Q: What is the target, and where does the binder sit?

A: The target is a putative bacterial ribonuclease, VapC. The binder, a nanobody, is modelled against a largely helical surface with adjoining loops and the target's C-terminus.

Q: Here is the target: MKKIQIDTNGYAAFKRNNPIALEILRTAEYIGISVVVIGELLGGFKGGNKEKKNMEELNKFLDSPRVYILQIDEETAEFYAKIYWGLKKKGNPIPSNDMWVAASTMRHGISLFTFDEHFHLIDGLILKNTTF

And the starting nanobody: EVQLVESGGGLVQTGGSLRLSCTASGSISSFIYMGWYRQVPGTQYELVAGISNEGGTLYEDSVKGRFTISRDNAKNTLYLQMNSLKPEDTGMYYCAGSEWLLELDSWGQGTQVTVSS

A model of the two together, with the target as the first chain:
């Protein structure tokens, strides 16, 4: 289980030197990051006063040989539709961006590293264990 | 570039204590993360404890409450205080540090800890 996707709050935890995030990312063989997550990060950087520094750090992260940008394709959309209807039937809606992150995780057959409890509601999504 | 050397291992009885030290040949200030790992021959490495450059700590569940990791940047040394030792803590203990997020930069040679019943 060394192939993961990281979500926006996982990236933020890494940038704050959270030791769980550091150990998980240090040992992962494959770190996926979807364009949805990148869009959320870029949007947040534009709202702050350290955009240039934050962009430089993100670009360095994306250039790492173990980091892969995950695109959204038709197969990802099929996973999204399953997640959407599964959550709707349970009455447990979650933000659309979180559904896309989960869909891209499942599309690539990897696990999701996140601190967000909402993802436990999604059947078939494998979450990276954050306890050691 | 930066070399890590562990010391402080040895033979101790169940319930005893040891303090491991990991001394660097240069500054550890650039390590954003350091950790202690252990291995019994023929098994995989397991995390024992980790510490970030901000002081946040992480412990493997079986050592939580018994072990304490700390770092002293002025002495370029990482420590592991091990209390209430159990036979299952027996193994080779390694110190490691990471200067950049996604790469394991430096490992020590290890120090043996043996806990007798």

How are edits judged?

A: Every structure and outcome is computed rather than measured, with each edit's effect inferred from how a predicted interface is rated. Each trial is compared with the current lead. Numbering runs sequentially along each chain, not by an antibody scheme.

Q: What happens with Tyr33Ser in CDR1 and Leu101Val in CDR3?

A: Tyr33 rests on the target's Pro19, Leu22, Glu23 and Arg26 and hydrogen-bonds to Glu23, while Leu101 meets target Phe14, Leu22 and Leu25. The pair ranks about level and is not kept. Serine only grazes the target's Leu22 and Arg26; valine touches its Phe14, Leu22 and Arg26, with a backbone hydrogen bond to Arg66. One edit may offset the other.

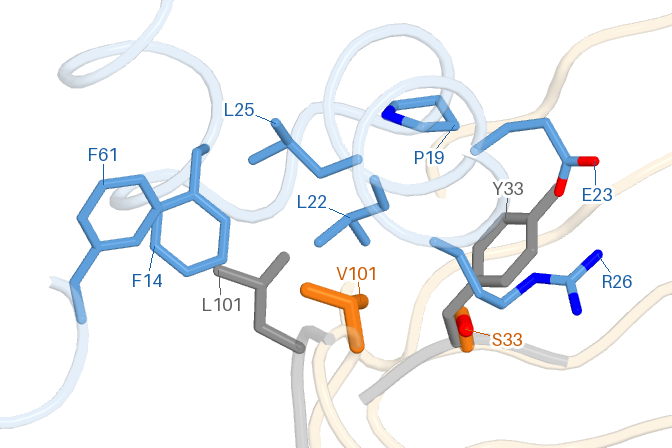
Tyr33Ser and Leu101Val, with old side chains gray, new ones orange and target residues, including Phe14, Leu22 and Glu23, blue. Here and below, any dashes link polar atoms that lie close in one sampled model; some don't hold up in repeat predictions, and the text doesn't count them.

Q: And Tyr33His alone?

A: This replaces the same ring over target Pro19 and Glu23. It is predicted to destabilize the complex greatly. No reliable arrangement emerges, so contacts cannot explain the loss.

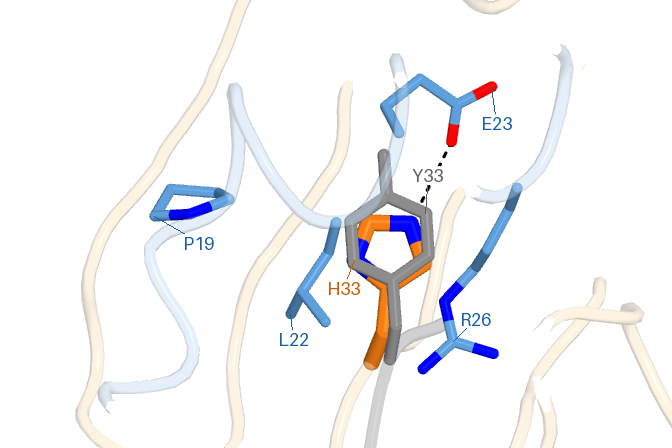
Tyr33His beside target Pro19, Leu22, Glu23 and Arg26.

Q: What about Tyr33Asn with Leu104Tyr?

A: Besides the tyrosine, this changes a CDR3 leucine lying against target Arg26. The predicted loss is large. The binder's placement becomes uncertain, and either edit could be responsible.

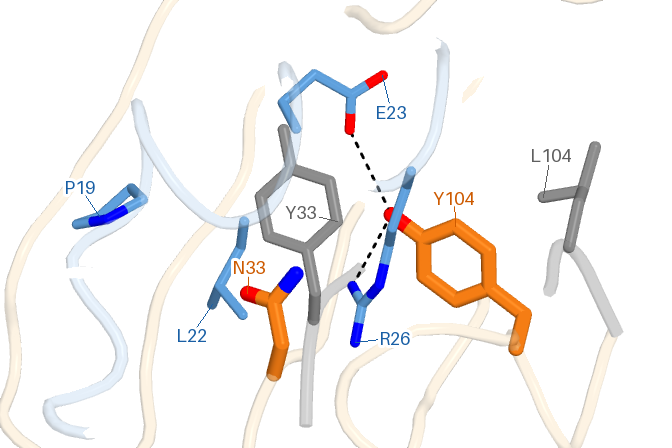
Tyr33Asn and Leu104Tyr near target Glu23 and Arg26.

Q: How does Leu102Trp fare?

A: In CDR3, Leu102 contacts target Leu25, Phe61 and Ser64, with a backbone hydrogen bond to Arg66. The ranking hardly moves, so leucine stays. Tryptophan also reaches target Phe14, Arg26, Ile31 and Val67, and binder Glu103 gains a salt bridge to target Arg66. However, binder Tyr33 loses its packing on target Arg26 and binder Tyr37 its hydrogen bond there, perhaps cancelling the benefit.

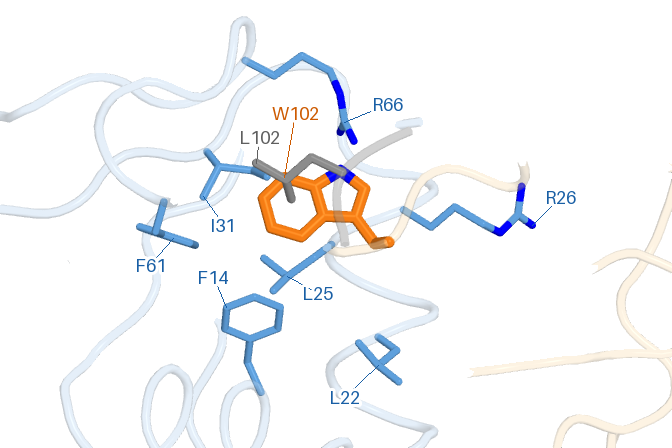
Leu102Trp among target Phe14, Leu25, Ile31 and Phe61.

Q: And Trp100Thr, in the same loop?

A: Trp100 leans on target Lys60. Predicted binding is essentially unchanged, and the edit is dropped. Threonine makes no lasting contact, suggesting that the tryptophan contributes little in this design.

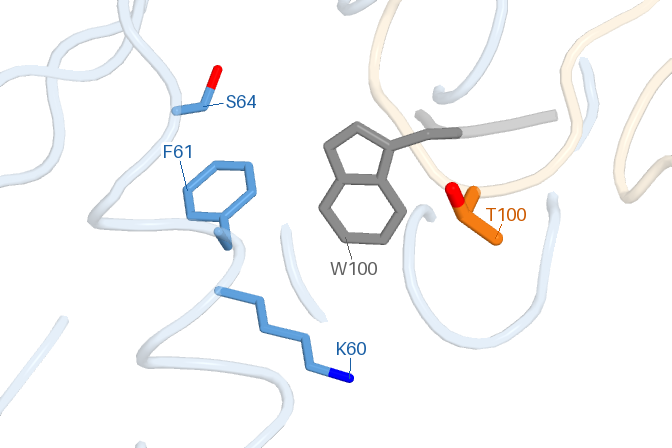
Trp100Thr near target Lys60, Phe61 and Ser64.

Q: What does Leu101Gln do?

A: It puts a polar group where leucine meets target Phe14, Leu22 and Leu25. The prediction is neutral, leaving the current lead in place. Glutamine hydrogen-bonds to the target's Asn17 and Phe14 backbone, but binder Tyr33 and Tyr37 lose some contacts, possibly an even trade.

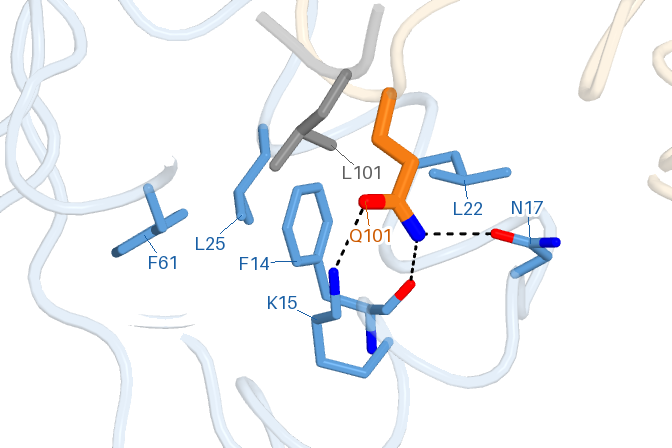
Leu101Gln beside target Phe14, Asn17 and Leu22.

Q: What about Ser98Leu?

A: Ser98, in CDR3, has no consistent contact with the target. The edit is predicted to stabilize the complex and enters the current lead. Leucine settles against target Arg26, while binder Tyr33 loses that contact. Arginine's long hydrocarbon stem probably suits a nonpolar neighbor.

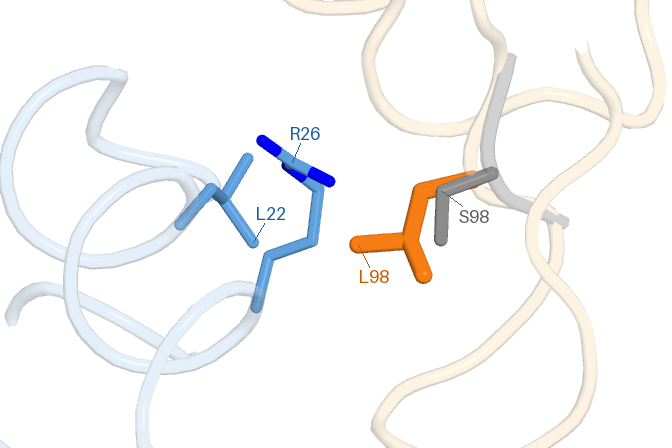
Ser98Leu beside target Leu22 and Arg26.

Q: And Ser52Trp with Glu54Gln, in CDR2?

A: Ser52 sits against target Asn17, and Glu54 brushes target Arg16 and Asn17. Together the edits are expected to hurt badly, with no dependable binding geometry. Tryptophan may be too bulky here, though its effect is not isolated.

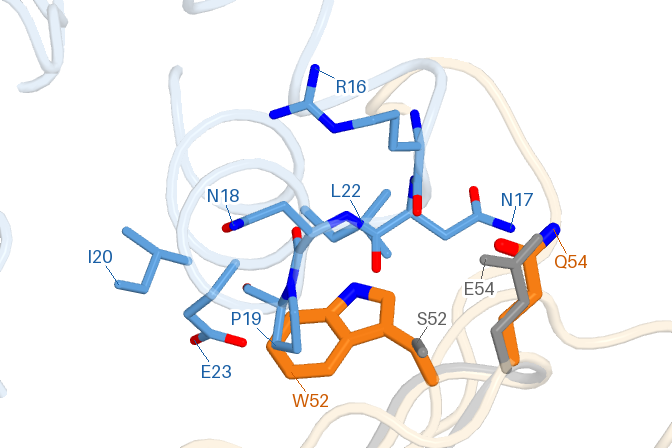
Ser52Trp and Glu54Gln, overlaid on the earlier design's pose, near target Arg16, Asn17 and Pro19.

Q: How does Tyr33Ile compare?

A: Tyr33 now covers target Pro19, Leu22 and Glu23, hydrogen-bonding to the last. The variant ranks far worse. Isoleucine keeps the first two contacts, but both it and binder Leu58 lose target Glu23. That may contribute, although serine was tolerated here alongside Leu101Val.

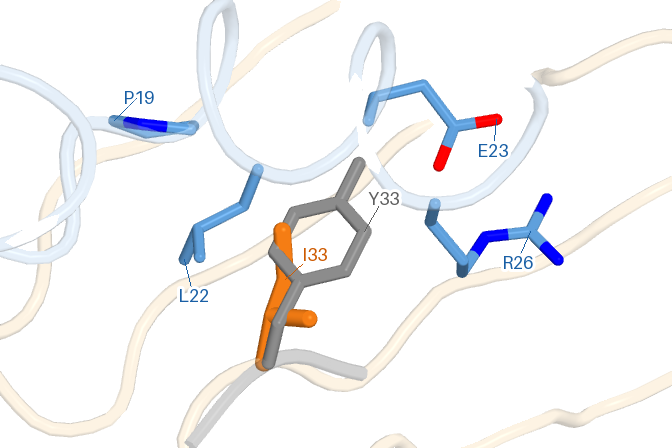
Tyr33Ile facing target Pro19, Leu22 and Glu23.

Q: And Leu102Phe?

A: In the current lead, Leu102 only skims target Leu25, Ile31, Ser64, Arg66 and Val67. There is no clear predicted gain or loss, so leucine remains. Phenylalanine lies against those residues and target Phe61; as with tryptophan, more contact here brings no evident advantage.

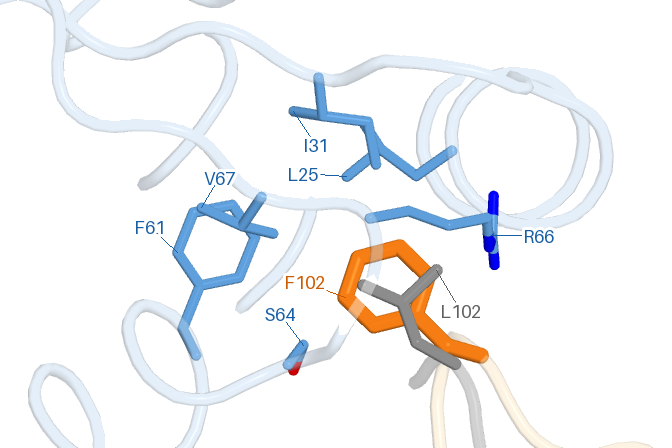
Leu102Phe among target Leu25, Ile31, Phe61 and Val67.

Q: What happens with Leu58Ala and Leu98Ser?

A: Leu58, in CDR2, spans target Pro19, Ile20, Glu23 and Phe132, while Leu98 touches target Arg26. The pair is predicted to impair binding severely and yields no trustworthy structure. Ser98 merely restores the starting residue, which points to the loss of Leu58's hydrophobic bulk as the added damage.

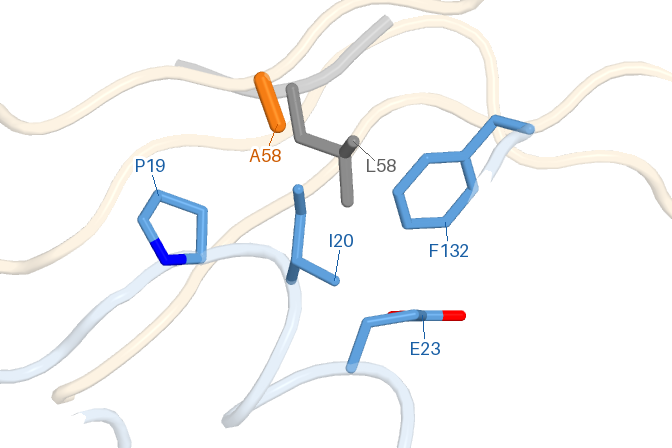
Leu58Ala beside target Pro19, Ile20, Glu23 and Phe132.

Q: And Gly56Pro with Leu58Ser?

A: Gly56, also in CDR2, lightly touches target Pro19, part of the patch under Leu58. A large predicted loss follows, with the binder's position unresolved. Removing leucine could again be the cause, but proline might also distort the loop.

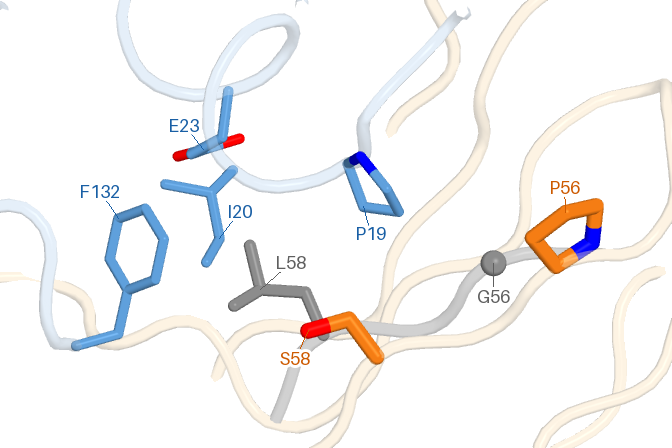
Gly56Pro and Leu58Ser near target Pro19, Ile20 and Phe132.

Q: What about Tyr33Phe with Leu102Val?

A: Tyr33 hydrogen-bonds to target Glu23, and Leu102 sits loosely near target Leu25 and Arg66. This trial ranks worse. Phenylalanine preserves the ring's packing without the hydrogen bond, and valine just grazes target Arg66. The missing hydroxyl is a plausible cause, though valine may share the blame.

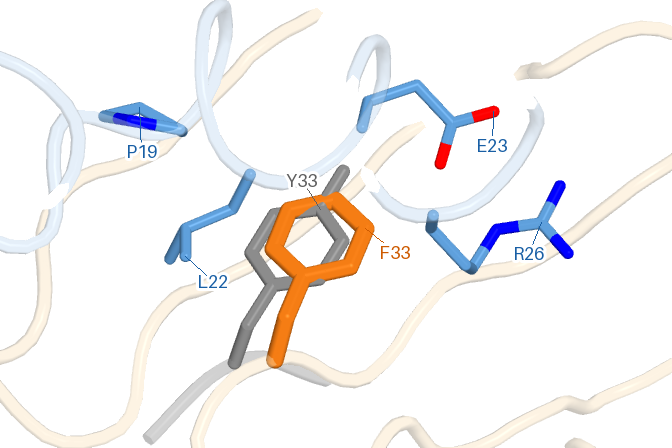
Tyr33Phe against target Pro19, Leu22 and Glu23.

Q: How do Ser52Thr and Glu103Leu fare?

A: Ser52 contacts target Asn17, while Glu103, in CDR3, has no stable partner on the target. The pair is predicted to improve binding, and both are carried forward. Threonine hydrogen-bonds to target Asn17 and reaches its Pro19 and Leu22. Leucine lies on target Phe14, Phe61 and Ser64, with a backbone hydrogen bond to Arg66. Both plausibly bury more nonpolar surface, so neither gets sole credit.

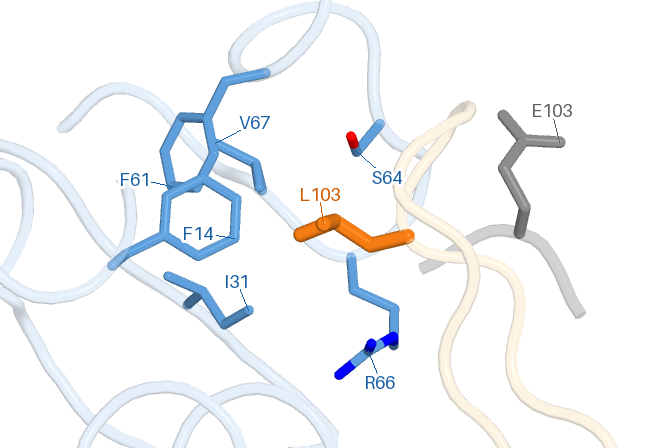
Glu103Leu among target Phe14, Phe61, Ser64 and Arg66.

Q: And Tyr33Trp?

A: Tyr33 again touches target Arg26, along with Pro19, Leu22 and Glu23. The edit is expected to hurt. Tryptophan retains these contacts and the hydrogen bond, but binder Thr52 loses its bond to target Asn17 and its contact with Pro19. The larger ring may displace CDR2.

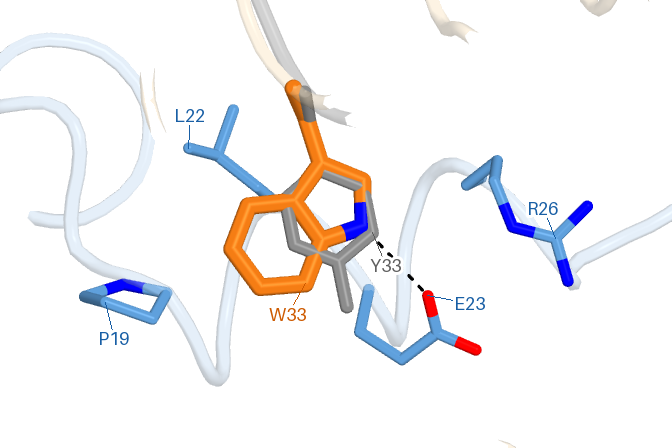
Tyr33Trp against target Pro19, Leu22, Glu23 and Arg26.

Q: What does Leu101Pro do?

A: By now Leu101 has no persistent target contact. The edit brings a predicted gain and joins the current lead. Proline meets target Lys60, while binder Trp100 gains a hydrogen bond to target Glu57 and contact with Phe61. Proline's restricted backbone may hold CDR3 in a favorable shape.

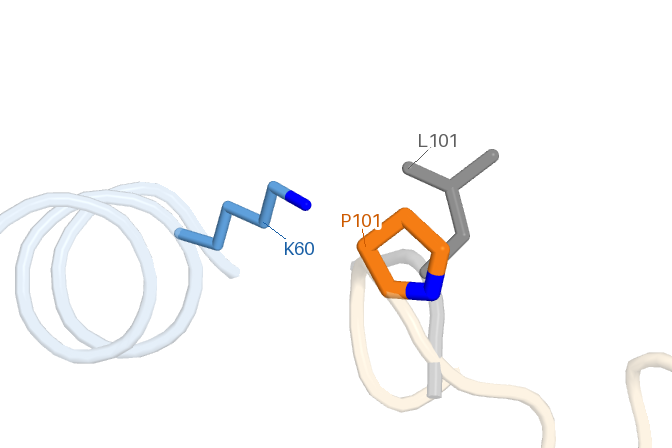
Leu101Pro beside target Lys60.

Q: And Ile32Phe, in CDR1?

A: Ile32 rests on target Leu22. The change is predicted to destabilize the complex sharply. Phenylalanine still touches that leucine, so the contacts offer no clear explanation.

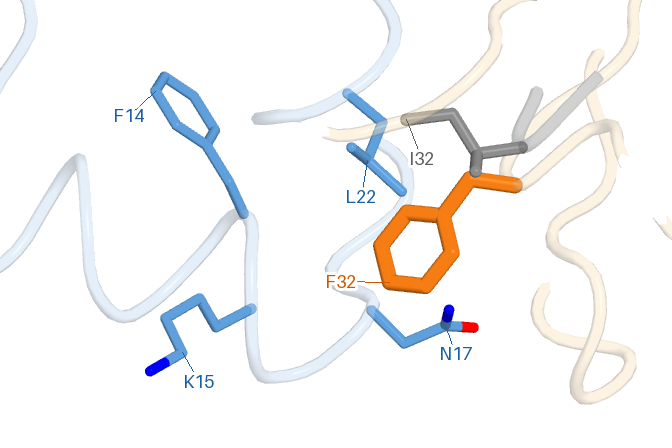
Ile32Phe near target Phe14, Lys15, Asn17 and Leu22.

Q: Which design ranks best overall?

A: The one carrying Ser52Thr, Ser98Leu, Leu101Pro and Glu103Leu, which ranks far better than the start and has a confidently predicted interface.

Its sequence is: EVQLVESGGGLVQTGGSLRLSCTASGSISSFIYMGWYRQVPGTQYELVAGITNEGGTLYEDSVKGRFTISRDNAKNTLYLQMNSLKPEDTGMYYCAGLEWPLLLDSWGQGTQVTVSS

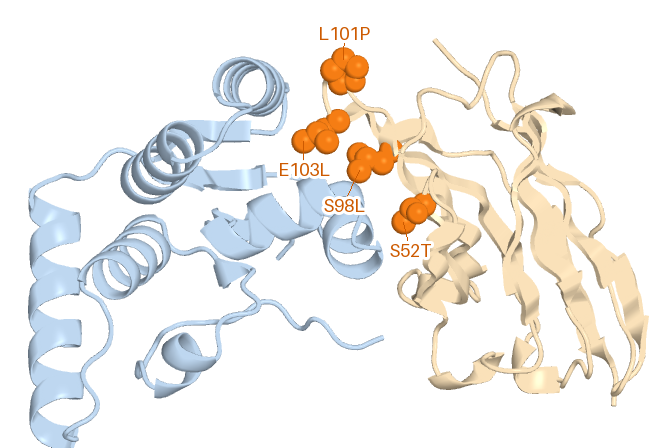
The final complex, with the target pale blue, the binder pale orange and side chains that differ from the start as orange spheres.

Q: What does this target want from a binder?

A: The predictions favor binder Tyr33 and framework Tyr37 hydrogen-bonding to target Glu23, with binder Leu58 covering target Pro19, Ile20 and Phe132. They also favor a nonpolar side chain at binder position 98 against target Arg26, and proline at binder position 101. A compact, hydrogen-bonding Thr52 beside target Asn17 and a hydrophobic Leu103 on target Phe14 and Phe61 are favored as a pair.

Aromatic rings at binder position 102 bring no predicted benefit. The predictions argue against phenylalanine at 32, shrinking Leu58 and, less certainly, a bulky residue at 52. Tyr33 is best retained, since every replacement ranks worse except serine paired with Leu101Val, which only draws level.